The target is a bacterial GGDEF domain-containing protein.

Target sequence: MAGVHFGFDNFKQLLELNIGISERLDESRSESFTLLYCDFSTVSQEVIKSSLESVLRTSDSIVNSESDYFFVLPYTDKYGAEIVKNMFRDFFARELDSYMVSYPKDGEKPRQLLEELRDTVSTTYQNDLRCLDKFIQYR

Starting minibinder sequence: MKTREERILEVMEEYEEKYVELLKGNRPAIIEFYENRARYFEENGYLEKAAKSRAIAEELKRQQ

Predicted starting complex, target first:
């Protein structure tokens, strides 16, 4: 069962929706949902599609810009997100450039979460993630 | 009943329309969304909710 694929232009709104869900749950968790980034540039589209069906839960949301994939994992801390990343790694039989940020520990607004993600990925993996600039530079 | 699973279930239902609004204009994705919910409910033993979600998905398919 695959998650649901949203349009990349709706990424900020998708994050705002998940922040609202976390506030409604009112659980005082430092990692209420986790945003997982994976670089799928070495994987064919057909294999990517199969992996999404095998790895993701029905509640998970997907956006992508070209080969940069972003998974919003509701009700999931970084431990759970690591399991998802490792399932992709095992499915592809290769290590993936990846990073995860969690609401609210790593940011309380979409811009904060995306800025940390872009900044860390750009310094760690030499990928600028310019696709995120429109969500970060807008005030 | 106030288990975490039950609270999540309430939130899933409460936010359904907001998810669908983000998918407006993408009928195949909306169908997939409801099919995913039906599977979730079925796997967790909520058979009435599963049938409801599947009926919505089937109706959307007929309208295409």

All structures and binding effects here come from computation rather than measurement.

Problem: If I introduce p.Ala29Ile and p.Tyr40Gln into the binder's second helix, does predicted binding go down?

Solution: Yes, it drops. Ile29, like the alanine before it, only grazes target Val4 and His5. Gln40 packs against target Thr58 and Ser59 and hydrogen-bonds to the Thr58 backbone, where tyrosine made little contact. Elsewhere, binder Glu14 stops packing against target Arg24, which may offset the gains. The starting sequence remains the best design so far, and each trial builds on it until one improves on it.

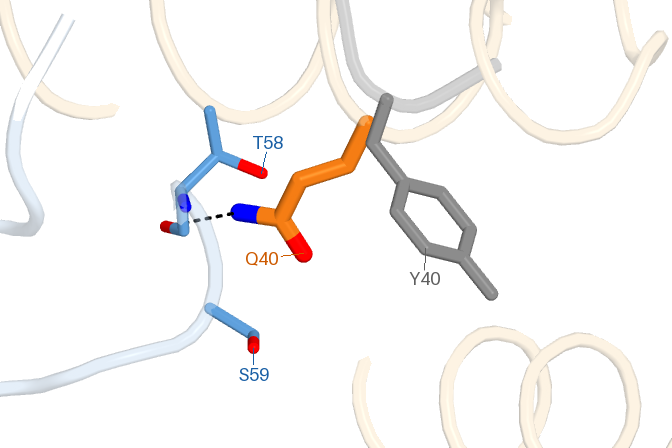
The p.Tyr40Gln swap beside target Thr58 and Ser59, with the old side chain gray, the new one orange and target residues blue. These views use one predicted model apiece and draw its polar contacts as dashes; the text counts only contacts that most of the models share.

Problem: What do p.Leu23Ala and p.Glu35Lys do to the binder's predicted affinity?

Solution: They lower it sharply, and no reliable bound structure emerges. Binder Leu23, in the first helix, rests against target Val4 and Phe6, whereas Glu35 in the second has no lasting contact. Shrinking the leucine probably removes useful hydrophobic packing, though this trial cannot separate the two swaps.

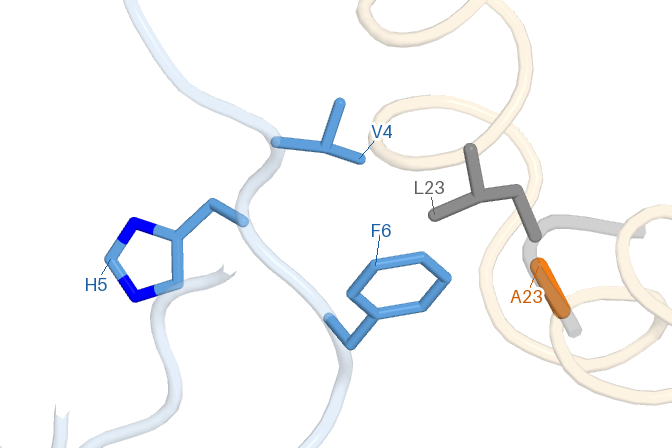
The p.Leu23Ala swap with target Val4, His5 and Phe6.

Problem: How does a variant with p.Glu14Trp, p.Tyr15Val, p.Tyr19Val and p.Asn36His bind compared with the best design so far?

Solution: It is predicted to bind much more weakly. Binder Trp14 spreads across the target helix from Leu17 to Arg24 but gives up the salt bridge to Arg24. The valines reach less far than the tyrosines: Val15 keeps only target Ile21, and Val19 only Phe6. Binder His36 adds packing against target Met1 and Gly3, apparently too little to repay the losses along the first helix.

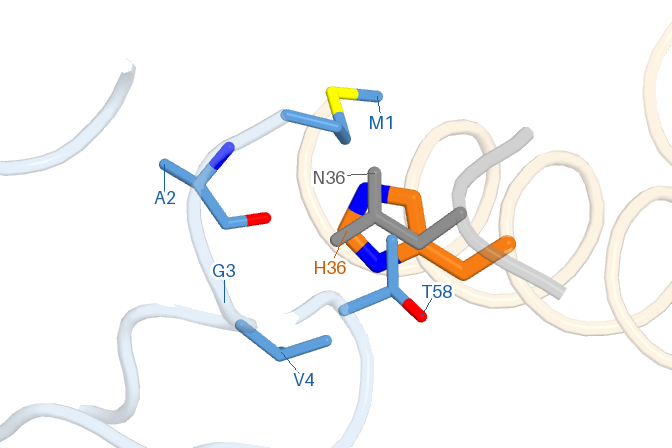
The p.Asn36His swap among target Met1, Ala2, Gly3 and Thr58.

Problem: Does a variant with p.Glu10Phe, p.Tyr15Phe, p.Leu22Met and p.Glu32Ala bind more tightly than the best design so far?

Solution: No, it is predicted to bind about as tightly, and it is not kept. Binder Phe15 lacks the hydroxyl for a hydrogen bond to the backbone of target Gly20. Met22, flexible and hydrophobic, preserves leucine's contacts with target Phe6, Gln13 and Leu14. Neither Phe10 nor Ala32 of the binder engages the target steadily.

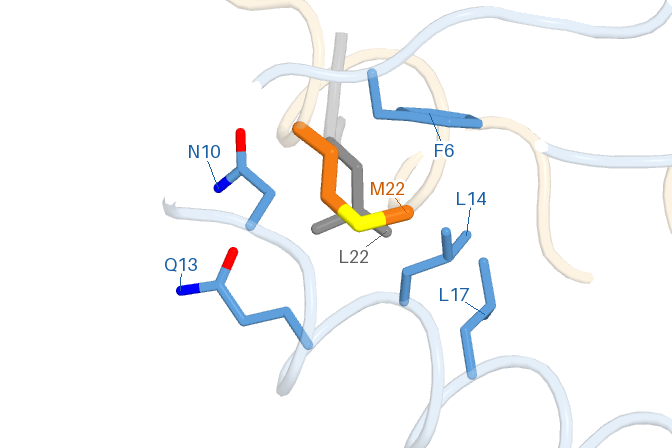
The p.Leu22Met swap with target Phe6, Asn10, Gln13, Leu14 and Leu17.

Problem: How does a variant with p.Tyr15Trp and p.Leu22Val fare against the target?

Solution: It fares far worse in the prediction. Binder Trp15 loses both the hydrogen bond to target Gly20 and the contact with Leu17. The shorter Val22 no longer reaches target Leu14, and its backbone hydrogen bond to Asn10 is gone. Both swaps retain hydrophobic character, which suggests that shape matters along this face of the first helix.

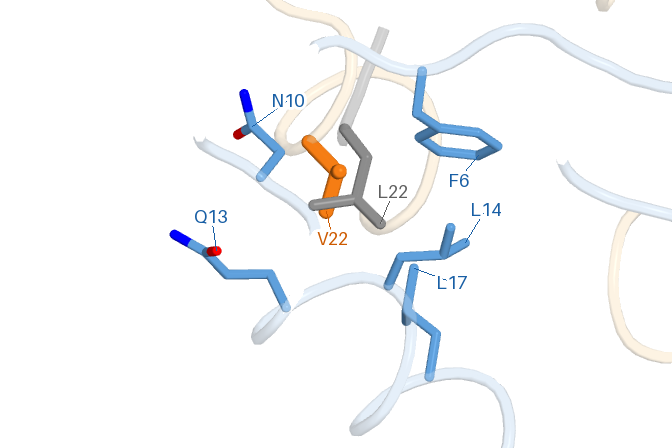
The p.Leu22Val swap with target Phe6, Asn10, Gln13, Leu14 and Leu17.

Problem: If p.Tyr15Phe alone were adopted, would it be worth keeping?

Solution: No, predicted binding declines. The ring still lies against target Leu17, Gly20, Ile21 and Arg24, but the hydrogen bond to the Gly20 backbone disappears. That bond is a likely cause, although contacts also shift elsewhere, with binder Arg4 losing its salt bridge to target Glu27. The fourth trial includes this swap at no net cost, so its companions there may compensate.

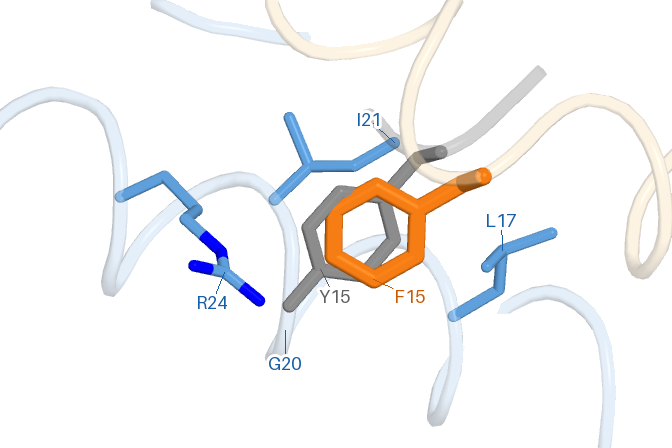
The p.Tyr15Phe swap against target Leu17, Gly20, Ile21 and Arg24.

Problem: If I introduce p.Arg4Phe, p.Arg7Thr, p.Val11Ile and p.Glu14Asp along the first helix, does predicted binding go down?

Solution: Yes, it drops steeply. Binder Phe4 leans on target Tyr75 instead of pairing with Glu27, and Thr7 loses arginine's hydrogen bond to the backbone of target Leu25. Binder Ile11 keeps valine's partners, while Asp14 holds the salt bridge to target Arg24 without the packing. The missing polar links are plausible causes, but no swap is isolated.

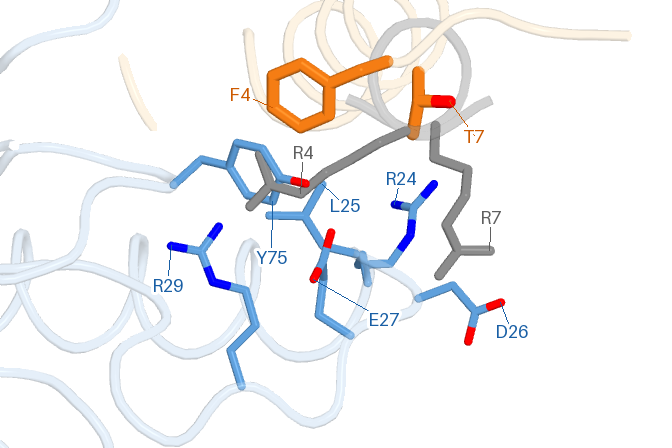
The p.Arg4Phe and p.Arg7Thr swaps near target Leu25, Glu27, Arg29 and Tyr75.

Problem: What does p.Glu32Gln do to the binder's computed affinity?

Solution: It lowers it. Glu32, in the second helix, only brushes target Gly3, and the neutral glutamine finds no steady partner. Farther away, binder Arg4 loses its salt bridge to target Glu27 while binder Glu5 gains one to target Arg57. The local contacts do not explain the decline.

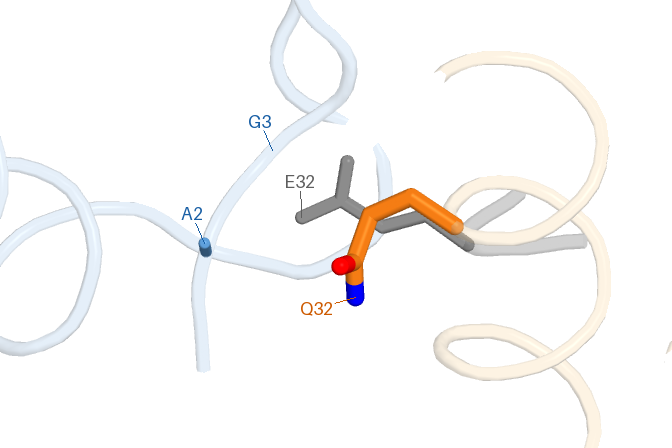
The p.Glu32Gln swap near target Ala2 and Gly3.

Problem: How does a variant with p.Leu22Arg, p.Asn36Asp, p.Arg39Glu and p.Tyr40Phe bind compared with the best design so far?

Solution: It is predicted to bind far more weakly and cannot be placed on the target with confidence. Binder Leu22 normally sits among target Phe6, Gln13, Leu14 and Leu17, a largely hydrophobic patch that probably disfavors a charge. Aspartate at binder position 36 also cannot donate asparagine's hydrogen bond to the backbone of target Ala2. Binder Arg39 and Tyr40 have only marginal contacts to lose.

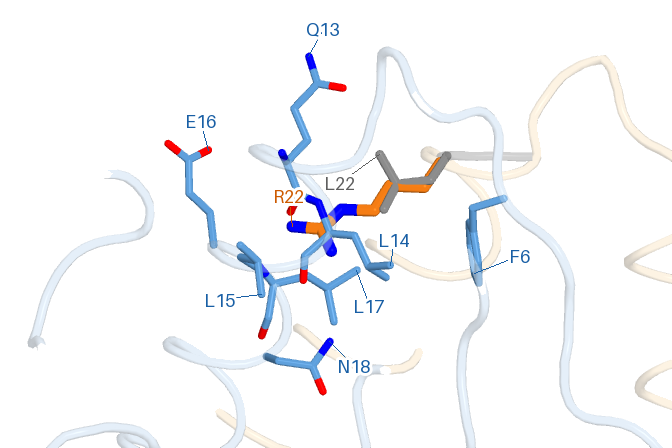
The p.Leu22Arg swap, overlaid on the earlier design's pose, with target Phe6, Gln13, Leu14 and Leu17.

Problem: Does a variant with p.Glu14Asn, p.Glu32Lys, p.Asn36Tyr and p.Tyr40Phe bind more tightly than the best design so far?

Solution: No, it is expected to bind much less tightly. Its placement is uncertain, so only the old contacts offer clues. Binder position 14 loses the charge that pairs with target Arg24, and a bulky ring replaces the small amide beside target Ala2 and Thr58. Either could hurt, as could the charge reversal at binder position 32.

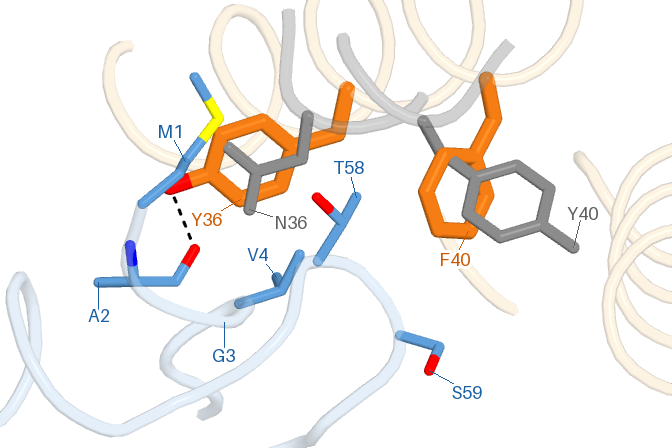
The p.Asn36Tyr and p.Tyr40Phe swaps near target Ala2, Thr58 and Ser59.

Problem: Briefly, how does a variant with p.Arg4Tyr and p.Tyr15Lys fare against the target?

Solution: It fares much worse in the prediction, which yields no trustworthy complex. Tyrosine cannot reproduce the salt bridge from binder Arg4 to target Glu27. Lysine at binder position 15 puts a slender, charged chain where a broad ring covers target Leu17, Gly20 and Ile21, and it may also be repelled by target Arg24.

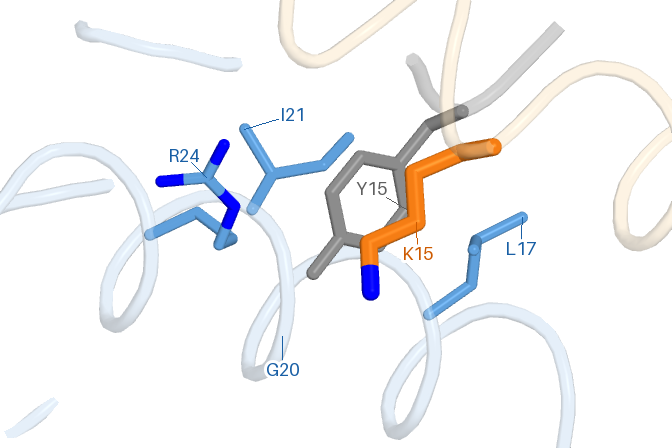
The p.Tyr15Lys swap with target Leu17, Gly20, Ile21 and Arg24.

Problem: If p.Arg39Ile were adopted, would it be worth keeping?

Solution: Yes, predicted binding improves. Arg39, in the second helix, only skims target Met1 and Thr58, whereas isoleucine packs against Thr58. One turn away, binder Asn36 gains a hydrogen bond to that threonine's backbone. A compact hydrophobic side chain may suit threonine's methyl group and help the helix settle. This variant becomes the best design so far.

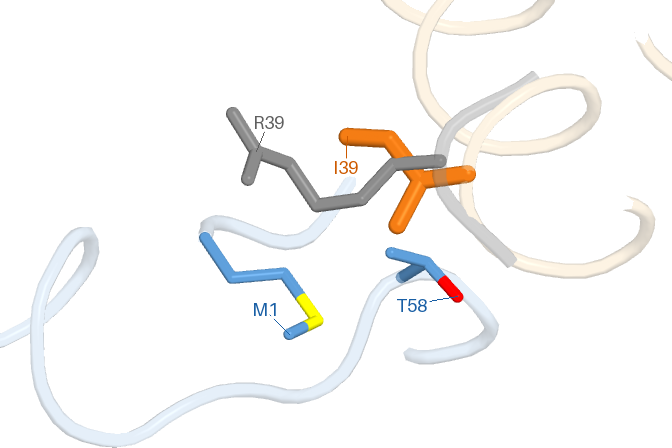
The p.Arg39Ile swap beside target Met1 and Thr58.

Problem: If I now introduce p.Asn36Gln, does predicted binding go down?

Solution: Yes, it drops. Binder Asn36 hydrogen-bonds to the backbones of target Ala2 and Thr58. Glutamine touches target Val4 and Thr58 but makes neither bond. It carries the same amide on a chain one carbon longer, so the extra reach probably puts that group out of position.

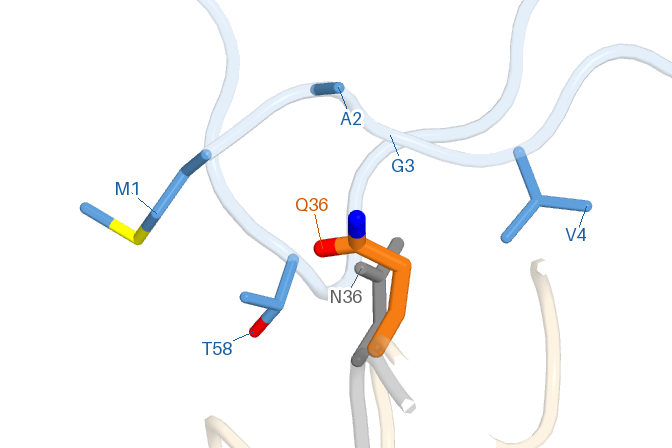
The p.Asn36Gln swap among target Ala2, Val4 and Thr58.

Problem: What does p.Arg7Ser do to the binder's modelled affinity?

Solution: It lowers it greatly. Arg7, in the first helix, lies against target Leu25 and hydrogen-bonds to its backbone, while serine hardly reaches it. Binder Glu14 also loses its packing against target Arg24. Being polar seems insufficient here without the length to span the gap.

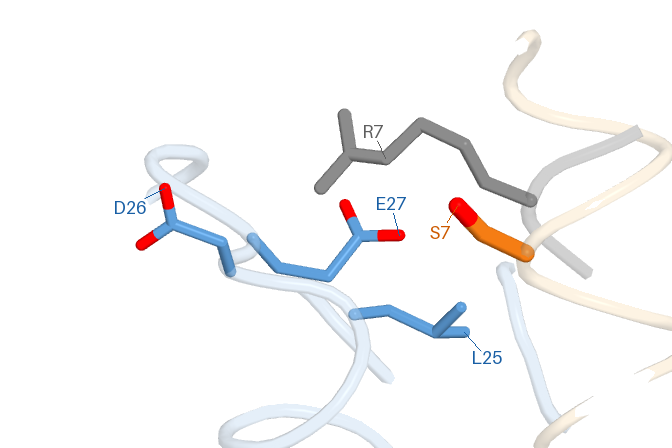
The p.Arg7Ser swap near target Leu25, Asp26 and Glu27.

Problem: How does a variant with p.Leu23Met and p.Gln63Glu bind compared with the best design so far?

Solution: It is predicted to bind far more weakly, with no dependable bound arrangement. Binder Gln63, in the third helix, has no steady target contact, so suspicion falls on position 23. Branched leucine may fit target Val4 and Phe6 in a way that neither methionine nor the earlier alanine can, though neither swap is tested alone.

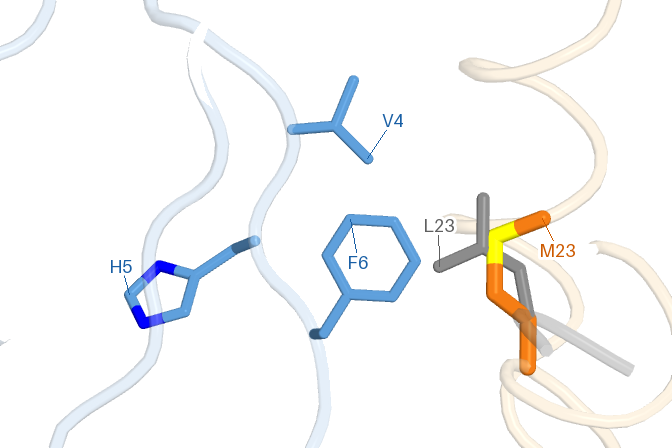
The p.Leu23Met swap with target Val4, His5 and Phe6.

Problem: Does a variant with p.Ile8Leu and p.Tyr15Trp bind more tightly than the best design so far?

Solution: No, its computed binding is much weaker. Binder Leu8 keeps isoleucine's partners, target Leu25 and Tyr75. Trp15 loses the hydrogen bond to target Gly20 and the packing against Arg24, while binder Arg7 leaves target Leu25 for a salt bridge with Glu27. Both Trp15 variants lose Arg7's hydrogen bond, hinting that the larger ring disturbs how the helix sits.

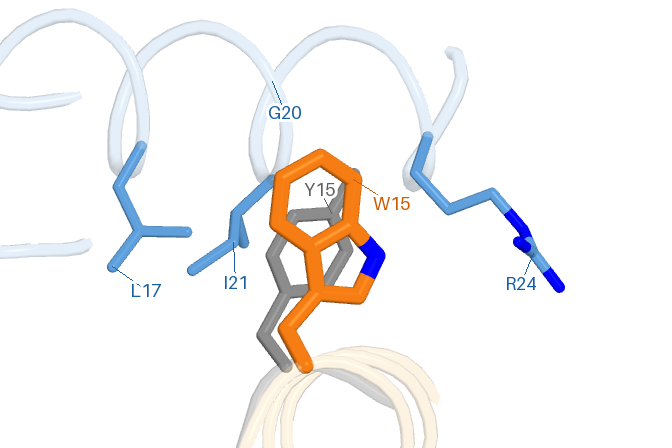
The p.Tyr15Trp swap with target Leu17, Gly20, Ile21 and Arg24.

Problem: In short, how does a variant with p.Lys18Pro and p.Glu32Gln fare against the target?

Solution: It fares better in the prediction, and both swaps join the best design so far. Binder Pro18 rests on target Leu17 as lysine did, and binder Gln32 stays at the fringe. Binder Tyr19 gains a hydrogen bond to target Asn18, while Tyr15 loses its packing against target Arg24. Since p.Glu32Gln alone hurts an earlier design, proline is the likelier contributor, perhaps by reshaping the first helix, but it is not tested separately.

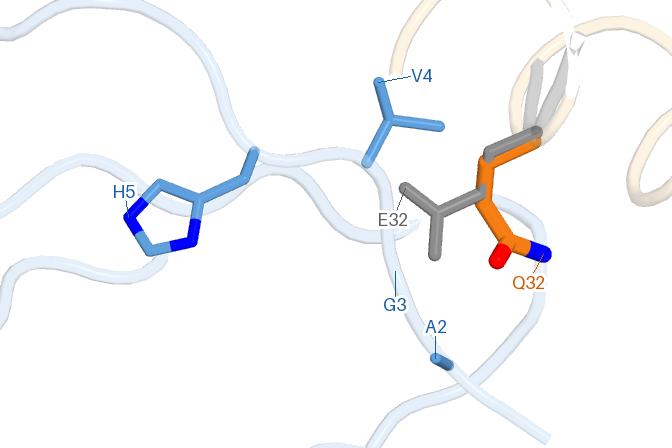
The p.Glu32Gln swap near target Ala2, Gly3, Val4 and His5.

Problem: If p.Glu17Arg and p.Leu22Arg were adopted, would they be worth keeping?

Solution: No, predicted binding declines severely, and the binder sits differently on the target. Binder position 17 has no steady contact before or after. Arg22 abandons leucine's site among target Phe6, Asn10, Gln13 and Leu14, and instead hydrogen-bonds to target Ser54 and the Met87 backbone. As in the ninth trial, the original patch appears unsuited to arginine.

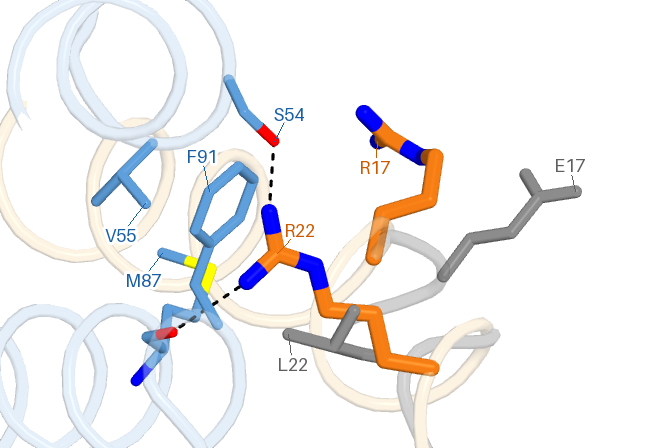
The p.Leu22Arg and p.Glu17Arg swaps, with the old binder overlaid on the new pose, near target Ser54, Val55, Met87 and Phe91.

Problem: If I introduce p.Leu9Val, p.Tyr19Met, p.Arg27Ile and p.Ala29Gln, does predicted binding go down?

Solution: No, it goes up, and all four swaps are kept. Binder Gln29 packs against target His5 and hydrogen-bonds to its backbone, where alanine scarcely made contact. Met19 retains target Phe6 and Leu17 and reaches Leu14, giving up Ile21 and the bond to Asn18. Binder positions 9 and 27 remain without steady contacts. Elsewhere, binder Lys24 meets target Asn10 as binder Leu22 loses its backbone bond there. Gln29 and Met19 are plausible contributors, but their shares cannot be separated.

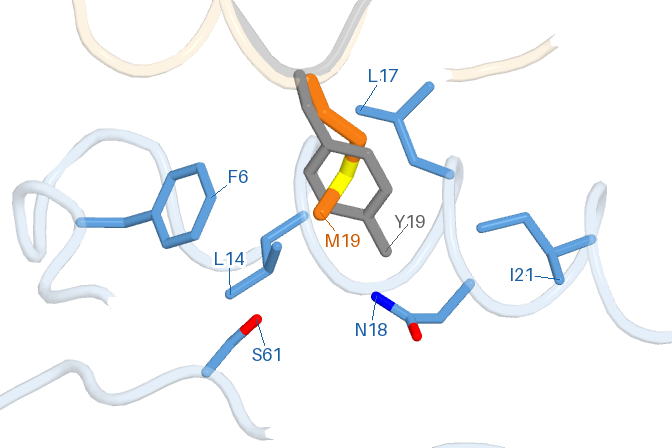
The p.Tyr19Met swap among target Phe6, Leu14, Leu17, Asn18 and Ile21.

The best design overall carries p.Leu9Val, p.Lys18Pro, p.Tyr19Met, p.Arg27Ile, p.Ala29Gln, p.Glu32Gln and p.Arg39Ile. It is predicted to bind far better than the starting design, with a confidently modelled interface.

Final sequence: MKTREERIVEVMEEYEEPMVELLKGNIPQIIQFYENRAIYFEENGYLEKAAKSRAIAEELKRQQ

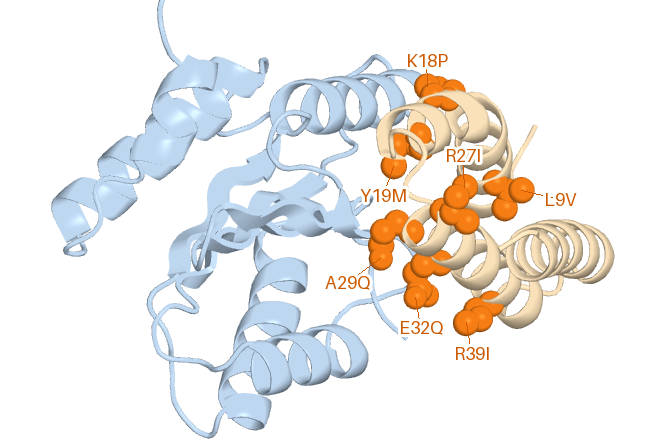
The whole final complex, with the target pale blue, the binder pale orange and side chains that differ from the start as orange spheres.

Against this target, the predictions favor a first helix with a closely fitted hydrophobic face. Binder Ile8 and Val11 cover target Leu25, while Pro18, Met19, Leu22 and Leu23 together cover target Val4, Phe6, Leu14 and Leu17. Tyrosine is preferred at binder position 15, where it offers both a ring for packing and a hydroxyl for the backbone of target Gly20. Charged side chains border this face: binder Arg7 reaches the backbone of target Leu25, Glu14 pairs with target Arg24, and Arg4 pairs with target Glu31 in the final model.

On the second helix, the predictions favor amides of the right length to meet the target's backbone, with Asn36 bonding to target Ala2 and Thr58 and, on less direct evidence, Gln29 to target His5. Hydrophobic neighbors complete the site, with binder Phe33 on target Val4 and Ile39 on target Met1 and Thr58.

Single swaps in the binder argue against shortening Arg7, lengthening Asn36 or removing the Tyr15 hydroxyl. Combined swaps suggest also avoiding valine, lysine or tryptophan at position 15, arginine or valine at 22, and alanine or methionine at 23.